Scientist: The target is RNA polymerase sigma-70 factor from Rhodospirillales, possibly a single domain of it: MQSGTPETDAALLRRIKAGDAAATALLVDQYLDRIVSYAFRMLSDRAEAEDVAQDTFIRLWRNLDKWRAEAPLIHWLHRVAYNLCIDRLRKKKPVSLEVTGEPADPFQNPAAALLGVELSEAVRAAIEELPDRQRAAIVFVHQEGMGNIETAAIMEISVEAVESLLSRGRRALRKSLAALRPELEGEI

The starting minibinder is: SRRVRVRVPFVDDNNAYFFADRFEDEGGGRYFLFGQDRTEDDDDDDLTLTVFLFRRRDGSLSRRRYTVKARRRDNRLDFELDLPDDDD

Structure prediction before any mutation:
Amino acid sequence: MQSGTPETDAALLRRIKAGDAAATALLVDQYLDRIVSYAFRMLSDRAEAEDVAQDTFIRLWRNLDKWRAEAPLIHWLHRVAYNLCIDRLRKKKPVSLEVTGEPADPFQNPAAALLGVELSEAVRAAIEELPDRQRAAIVFVHQEGMGNIETAAIMEISVEAVESLLSRGRRALRKSLAALRPELEGEI
Amino acid sequence: SRRVRVRVPFVDDNNAYFFADRFEDEGGGRYFLFGQDRTEDDDDDDLTLTVFLFRRRDGSLSRRRYTVKARRRDNRLDFELDLPDDDD
């Protein structure tokens, strides 16, 4: 995959600065889904995740002249999205967490946990229970496929701190999912 | 298709920024709007924009392109779009 390098990102941003609307569409096509998916795994709210993604791109537009081709643009976008997610999580009131009417609770209905959809929701719910920074590290490494060094750079912490967050996050996930069923232990 | 009115922030450098608004039919959904000013002779109040409407649906992303006339008011742009039907 040759797209998504610092060089190809820089070329795309130069076209955007020159008013090339097709370049705008290409950039959004390339990165929007990844940022929405990341934000959704952090916030567990589709509308908020979409707002974070939109805010992330608005910030990119406002900083087109400042971005440098030292790393892939996705790193910068993830850093912005991560910070926006953390800010929202710090401002949330616990009472308002019930946003939707899909409270599928696989933990209270073990028979439903055998369905593939219910397994995916059980993993998502377990990730949602993690402390914010543990959750972020888990999502970057295990769902975005980033390395520990890359994750440390995005989160602005040491590699050792990332390793500690992952160790604690993995342990918590294993505990949460083991309480459901022994079969689920192998998937984490 | 449905015609909807969109109001988005305006940025001084002739780049327009958009917020998704809820253009709802049966299931509800949010759209991401991005656009750039294409006006050759910039009129402060009447702009021609290329607008991209992005819709995320079940893990896939769809895109539609519009050319719209937008009216500038203060720090915002107003324009109208004809949204596609859900099956389009």
């Amino acid at each position: 995959m040759q797209s998504g390098t610092p060089e190809t990102d820089a070329a795309l941003l130069r076209r955007i600065k020159a008013g090339d609307a097709a370049a705008t569409a290409l950039l959004v096509d390339q990165y929007l889904d990844r940022i929405v998916s990341y934000a959704f795994r952090m916030l567990s709210d589709r509308a908020e995740a979409e707002d974070v993604a939109q805010d992330t791109f608005i910030r990119l537009w406002r900083n087109l002249d400042k971005w440098r081709a030292e790393a892939p643009l996705i790193h910068w976008l993830h850093r912005v999205a991560y910070n926006l997610c953390i800010d929202r999580l710090r401002k949330k009131k616990p009472v308002s967490l019930e946003v939707t009417g899909e409270p599928a609770d696989p933990f209270q209905n073990p028979a439903a946990a055998l369905l593939g959809v219910e397994l995916s929701e059980a993993v998502r719910a377990a990730i949602e229970e993690l402390p914010d920074r543990q959750r972020a590290a888990i999502v970057f490494v295990h769902q975005e496929g980033m390395g520990n060094i890359e994750t440390a750079a995005i989160m602005e912490i040491s590699v050792e701190a990332v390793e500690s967050l992952l160790s604690r996050g993995r342990r918590a996930l294993r505990k949460s999912l083991a309480a459901l069923r022994p079969e689920l232990e192998g998937e984490i | 298709s449905r015609r909807v009115r969109v109001r988005v922030p305006f940025v001084d450098d002739n780049n327009a920024y958009f917020f998704a608004d809820r253009f709802e039919d049966e299931g509800g959904g949010r759209y991401f709007l991005f656009g750039q000013d294409r006006t050759e002779d910039d009129d402060d109040d009447d702009l021609t924009l290329t607008v991209f409407l992005f819709r995320r649906r079940d893990g896939s992303l769809s895109r539609r392109r519009y050319t719209v006339k937008a009216r500038r008011r203060d720090n915002r742009l107003d324009f109208e779009l004809d949204l596609p039907d859900d099956d389009d």

Every structure and binding effect here is predicted by computation, not measured in a laboratory.

Judge F19→V, in the binder's third strand: does binding drop?

Colleague: Yes, it is predicted to drop, so F19 stays. This phenylalanine has no consistent target contact, yet with valine the binder has no reliable placement. The contacts don't explain why.

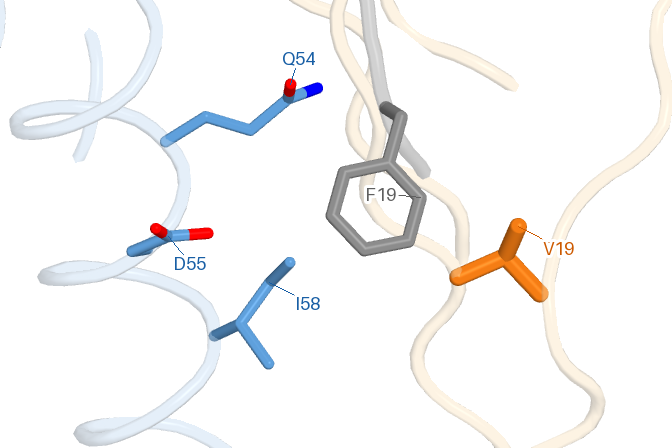
F19→V overlaid on the earlier pose near target Q54, D55 and I58, with the old side chain gray, the new one orange and target residues blue. Here and below, any dashes link polar atoms that lie close in one sampled model; a bond that most other predictions lack is treated as absent in the text.

Scientist: Does A16→N, in the same strand, enhance affinity, reduce it or leave it unchanged?

Colleague: It greatly enhances predicted affinity and becomes the running best. Alanine makes no lasting contact, whereas asparagine hydrogen-bonds to the backbone of target I16 and K17. Its amide probably anchors the strand in a way a methyl group cannot.

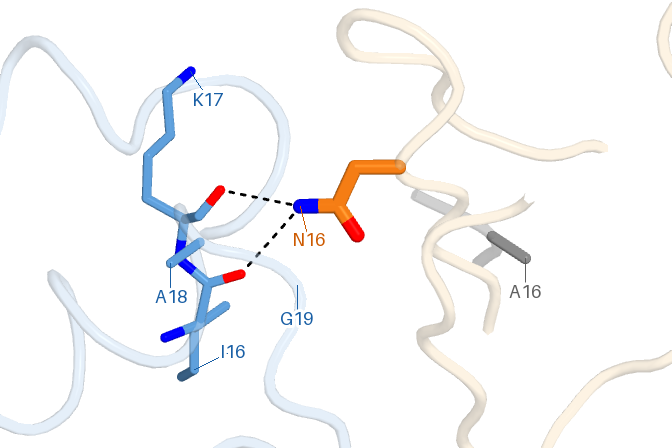
A16→N near target I16, K17, A18 and G19, with the old binder overlaid on the new pose.

Scientist: Would R30→K, in strand four, outcompete the running best?

Colleague: No, it would be expected to lose badly. Arginine lies against target R46, despite their like charges, and forms a salt bridge with target E50. Lysine only grazes them. The charge is unchanged, so arginine's reach and flat guanidinium group probably matter.

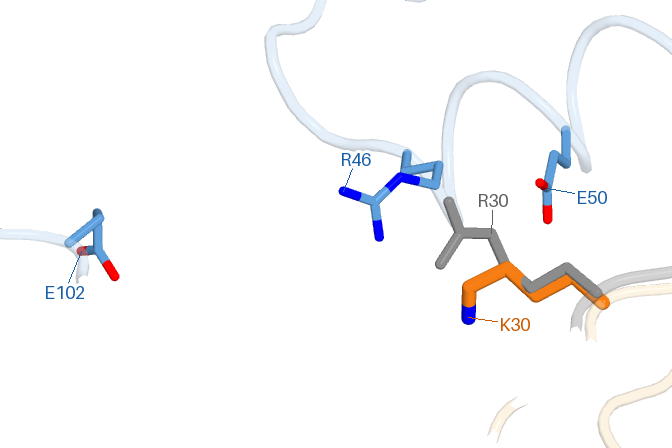
R30→K near target R46, E50 and E102.

Scientist: Does binding drop with R22→E + R30→K?

Colleague: Yes, sharply in the prediction, and no dependable pose emerges. Binder R22, in strand three, forms salt bridges with target E50 and D51, which could repel a glutamate. But R30→K is very damaging alone, so the charge reversal's share is uncertain.

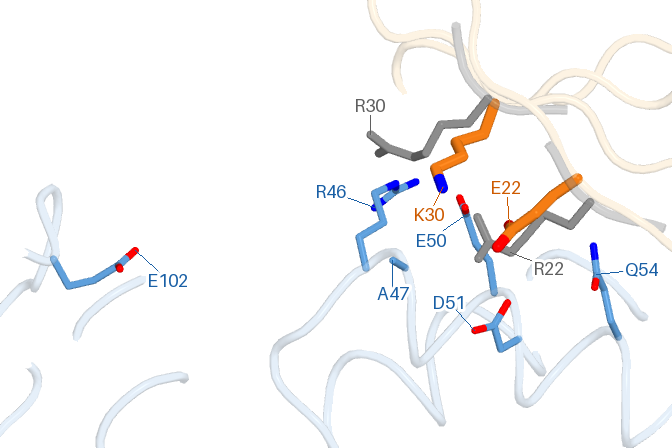
R22→E + R30→K near target R46, E50, D51 and Q54.

Scientist: How would you classify F34→M, in strand four?

Colleague: As affinity-reducing, by prediction. Phenylalanine rests on a hydrophobic patch formed by target V28, L32 and F57. Methionine keeps V28 and F57 but loses L32, so the flexible chain may fit this patch less snugly.

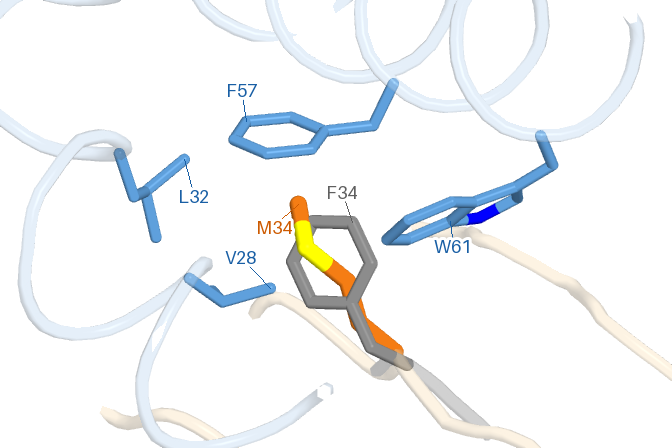
F34→M near target V28, L32, F57 and W61.

Scientist: Would F18→W, in strand three, beat the running best?

Colleague: No, it is modelled as far weaker. Both rings touch target I16, W61 and L64, but binder N16 loses its hydrogen bond to the target I16 backbone. The bulkier ring may nudge the strand, though these contacts hardly explain so large a loss.

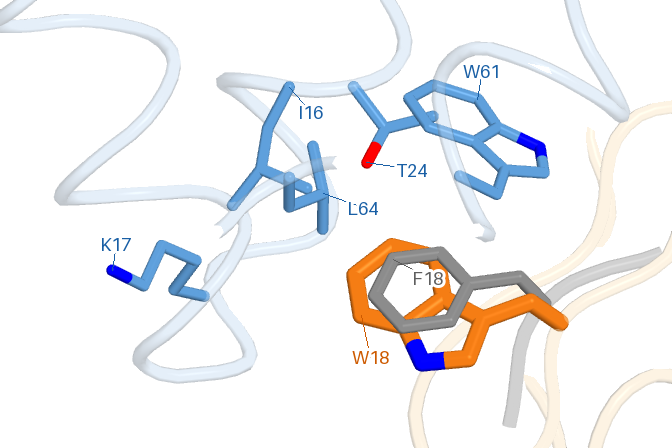
F18→W near target I16, W61 and L64.

Scientist: Judge F32→H + F52→L, in strands four and five: does binding fall?

Colleague: Yes, predicted binding falls steeply. Binder F32 covers target L32, V36 and E50; histidine adds a hydrogen bond to E50 but gives up V36. At binder position 52, leucine keeps target A25 and trades A21 for T24. Binder R22 also loses its salt bridge to target E50. Reduced nonpolar coverage may hurt, but neither mutation can be singled out.

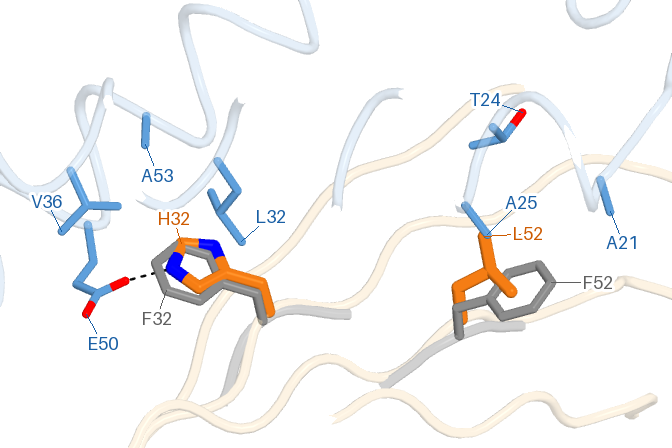
F32→H + F52→L near target A21, T24, A25, L32, V36 and E50.

Scientist: Is F18→L + R38→L enhancing, reducing or neutral?

Colleague: Strongly affinity-reducing in the prediction, with no trustworthy pose. Binder F18 sits against target I16, W61 and L64, while R38, in a binder loop, hydrogen-bonds to the target K17 backbone. Leucine offers neither a ring nor a side-chain hydrogen bond, so either substitution could be responsible.

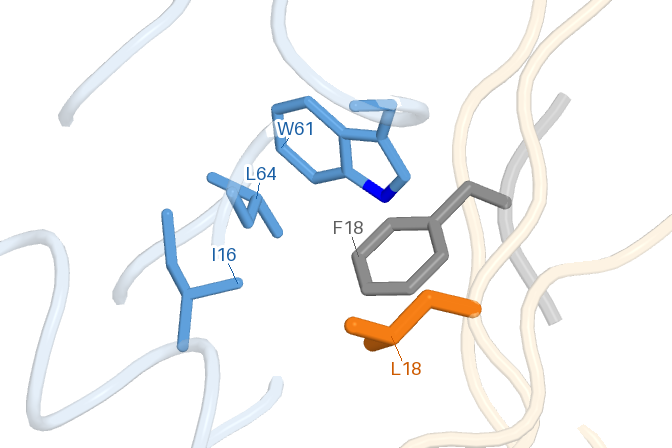
F18→L near target I16, W61 and L64.

Scientist: Would R30→K + F32→Q outcompete the running best?

Colleague: No, it is expected to trail far behind. Lysine fails to hold target R46 or E50, and glutamine keeps only E50, leaving target L32 and V36. A polar amide probably suits those hydrophobic residues poorly, although R30→K could account for the loss by itself.

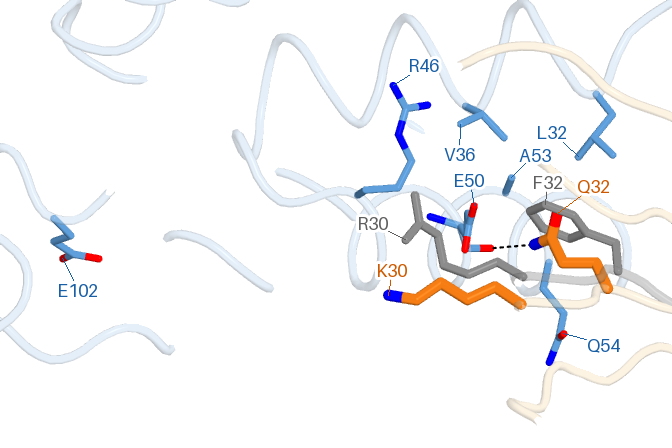
R30→K + F32→Q near target L32, V36, R46 and E50.

Scientist: Does binding drop with F34→V + F54→Y, in strands four and five?

Colleague: No, it climbs in the prediction, and both mutations join the running best. Valine keeps target V28 and exchanges L32 and F57 for T24 and W61. Tyrosine also keeps V28, leaves target A25, and hydrogen-bonds to target D29, which phenylalanine only touched.

Elsewhere, binder F19 gains a backbone hydrogen bond to target W61, while binder N16 loses its bond to target I16. The new hydroxyl and a resettled sheet may both help, but their effects can't be separated.

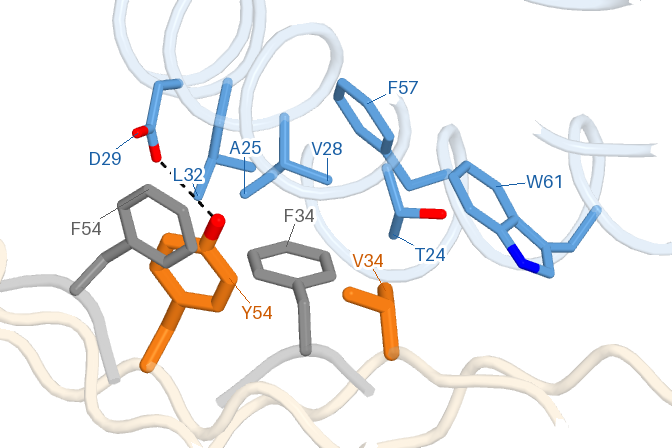
F34→V + F54→Y near target T24, V28, D29, L32, F57 and W61.

Scientist: Classify G35→A + R56→L, in those same strands.

Colleague: Heavily affinity-reducing, as computed, and the binder's placement becomes uncertain. Binder R56 forms salt bridges with target D33 and E50, which leucine cannot do. Binder G35 just brushes target W61, and an added methyl might crowd it. Either could contribute.

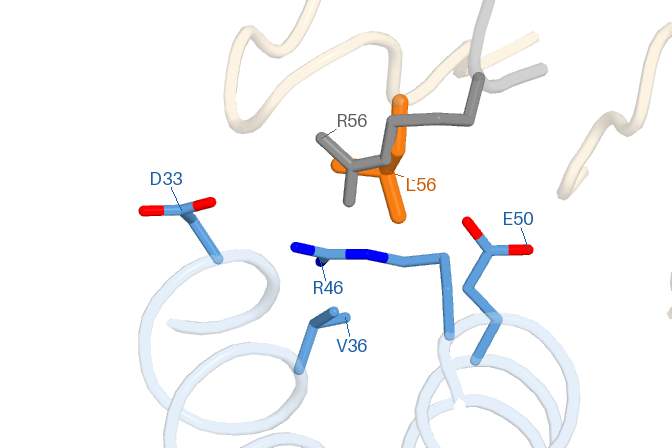
R56→L near target D33, V36, R46 and E50.

Scientist: Would R30→L + R63→H win against the running best?

Colleague: No, it is predicted to lose by a wide margin, without a convincing pose. Binder R30 now pairs with target D51, while binder R63, in strand six, lies on target A25 and pairs with D29. Leucine and mostly neutral histidine probably cannot replace those salt bridges.

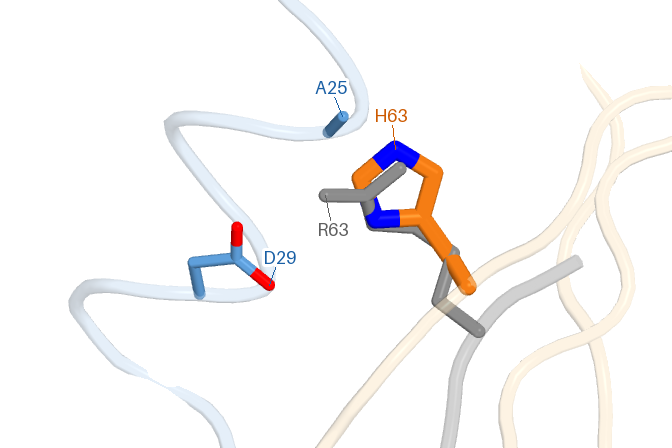
R63→H near target A25 and D29.

Scientist: Judge V11→E + F18→Y, in strands two and three: does binding weaken?

Colleague: No, predicted binding strengthens, and the pair is carried forward. Glutamate touches target R62, as valine does; the opposite charges may help, though no salt bridge appears. Tyrosine keeps target L64 and swaps I16 and K17 for W61. Binder R22 also gains a hydrogen bond to target Q54. Neither mutation can take the credit alone.

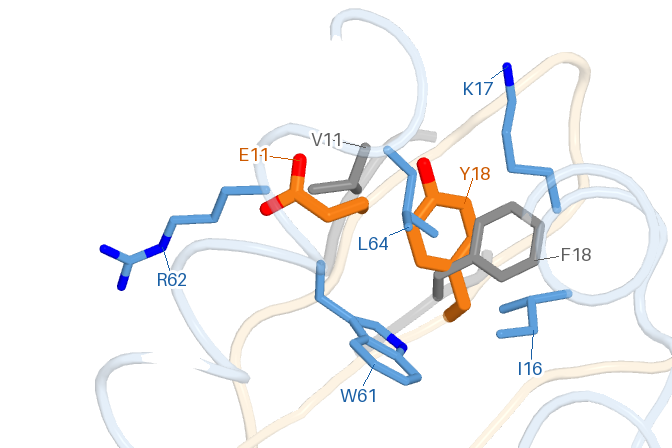
V11→E + F18→Y near target I16, K17, W61, R62 and L64.

Scientist: Where does E11→L + F32→L fall: enhancing, reducing or neutral?

Colleague: Strongly reducing, by prediction. The leucines keep the same neighbors, target R62 for binder position 11 and target Q54 and F57 for position 32, but binder V34 loses target V28. The missing charge or ring may matter; the contacts leave the size of the drop unexplained.

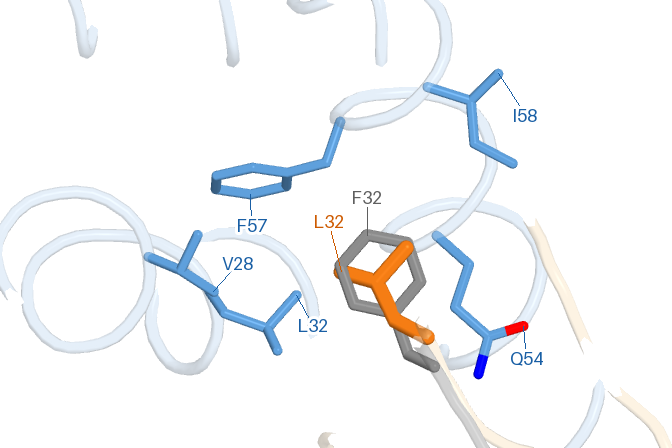
F32→L near target V28, L32, Q54, F57 and I58.

Scientist: Would R22→Y + Q36→L, in strands three and four, outcompete the running best?

Colleague: No, it is modelled as much weaker. Binder R22 forms salt bridges with target D51 and D55; tyrosine instead lies against target L32, V36 and E50. At binder position 36, leucine still touches target G19 and A21 but loses glutamine's hydrogen bond to T24. Nonpolar contact seems a poor substitute for these polar links.

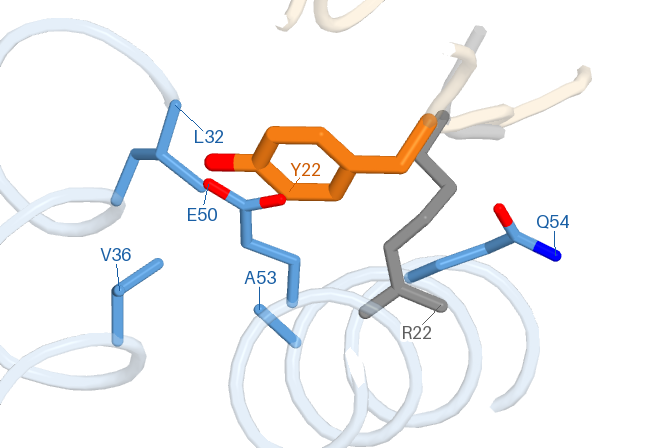
R22→Y near target L32, V36, E50 and Q54, with the old binder overlaid on the new pose.

Scientist: Does binding drop with Y18→M + R63→Q?

Colleague: Yes, a large drop is predicted. Methionine keeps target L64 but moves from W61 to I16 and K17. Glutamine reduces the salt bridge with target D29 to a hydrogen bond and leaves A25. Binder N16 also loses its bond to the target K17 backbone, so several weakened links may add up.

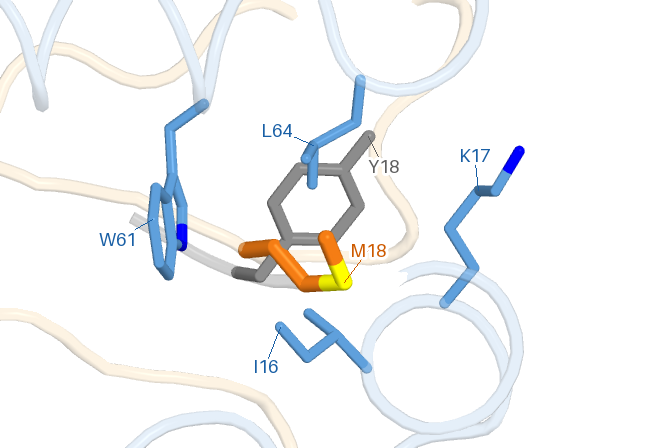
Y18→M near target I16, K17, W61 and L64.

Scientist: How would you classify D21→N + F52→A, in strands three and five?

Colleague: As greatly reducing predicted affinity, with no reliable pose. Binder D21 scarcely reaches target I58, whereas binder F52 spreads across target A21, T24 and A25. Alanine probably cannot cover that surface, though its effect isn't isolated.

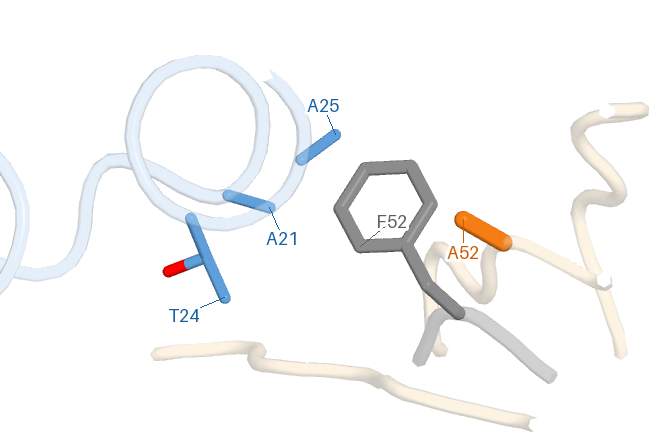
F52→A near target A21, T24 and A25.

Scientist: Which design is best overall?

Colleague: The one carrying V11→E + A16→N + F18→Y + F34→V + F54→Y. It is predicted to bind far better than the start, with a confidently modelled interface: SRRVRVRVPFEDDNNNYYFADRFEDEGGGRYFLVGQDRTEDDDDDDLTLTVFLYRRRDGSLSRRRYTVKARRRDNRLDFELDLPDDDD

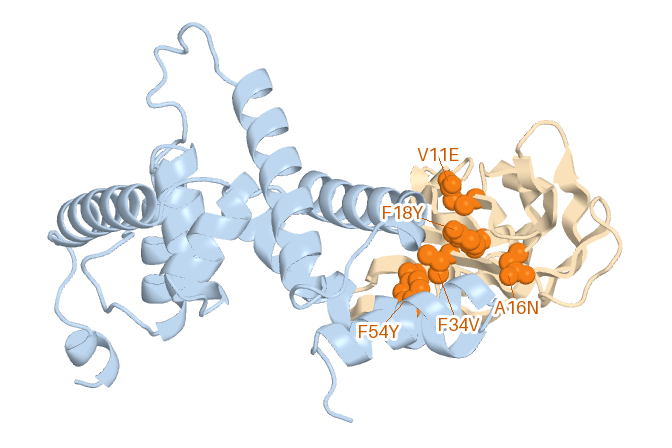
The whole final complex, with the target pale blue, the binder pale orange and side chains that differ from the start as orange spheres.

Scientist: What does this target want from a binder?

Colleague: The predictions favor a sheet laid across its helices, with hydrophobic contacts flanked by polar links. On the binder, that means F32 against target Q54 and F57, F52 over target A21, T24 and A25, and V34 on target V28 and W61, introduced together with Y54, which bonds to target D29. Binder position 18 favors phenylalanine or tyrosine near target L64, with tyrosine arriving alongside E11, next to target R62.

Binder N16, the clearest single gain, bonds to the target K17 backbone, and binder Q36 to target T24. Arginines at binder positions 22, 30, 56 and 63 meet the target's acidic D29, D33, E50, D51 and D55.

The predictions argue against lysine at binder position 30, tryptophan at 18, methionine at 34 and valine at 19. They also discourage replacing the other arginines or the rings at 32 and 52, though that evidence comes only from paired mutations.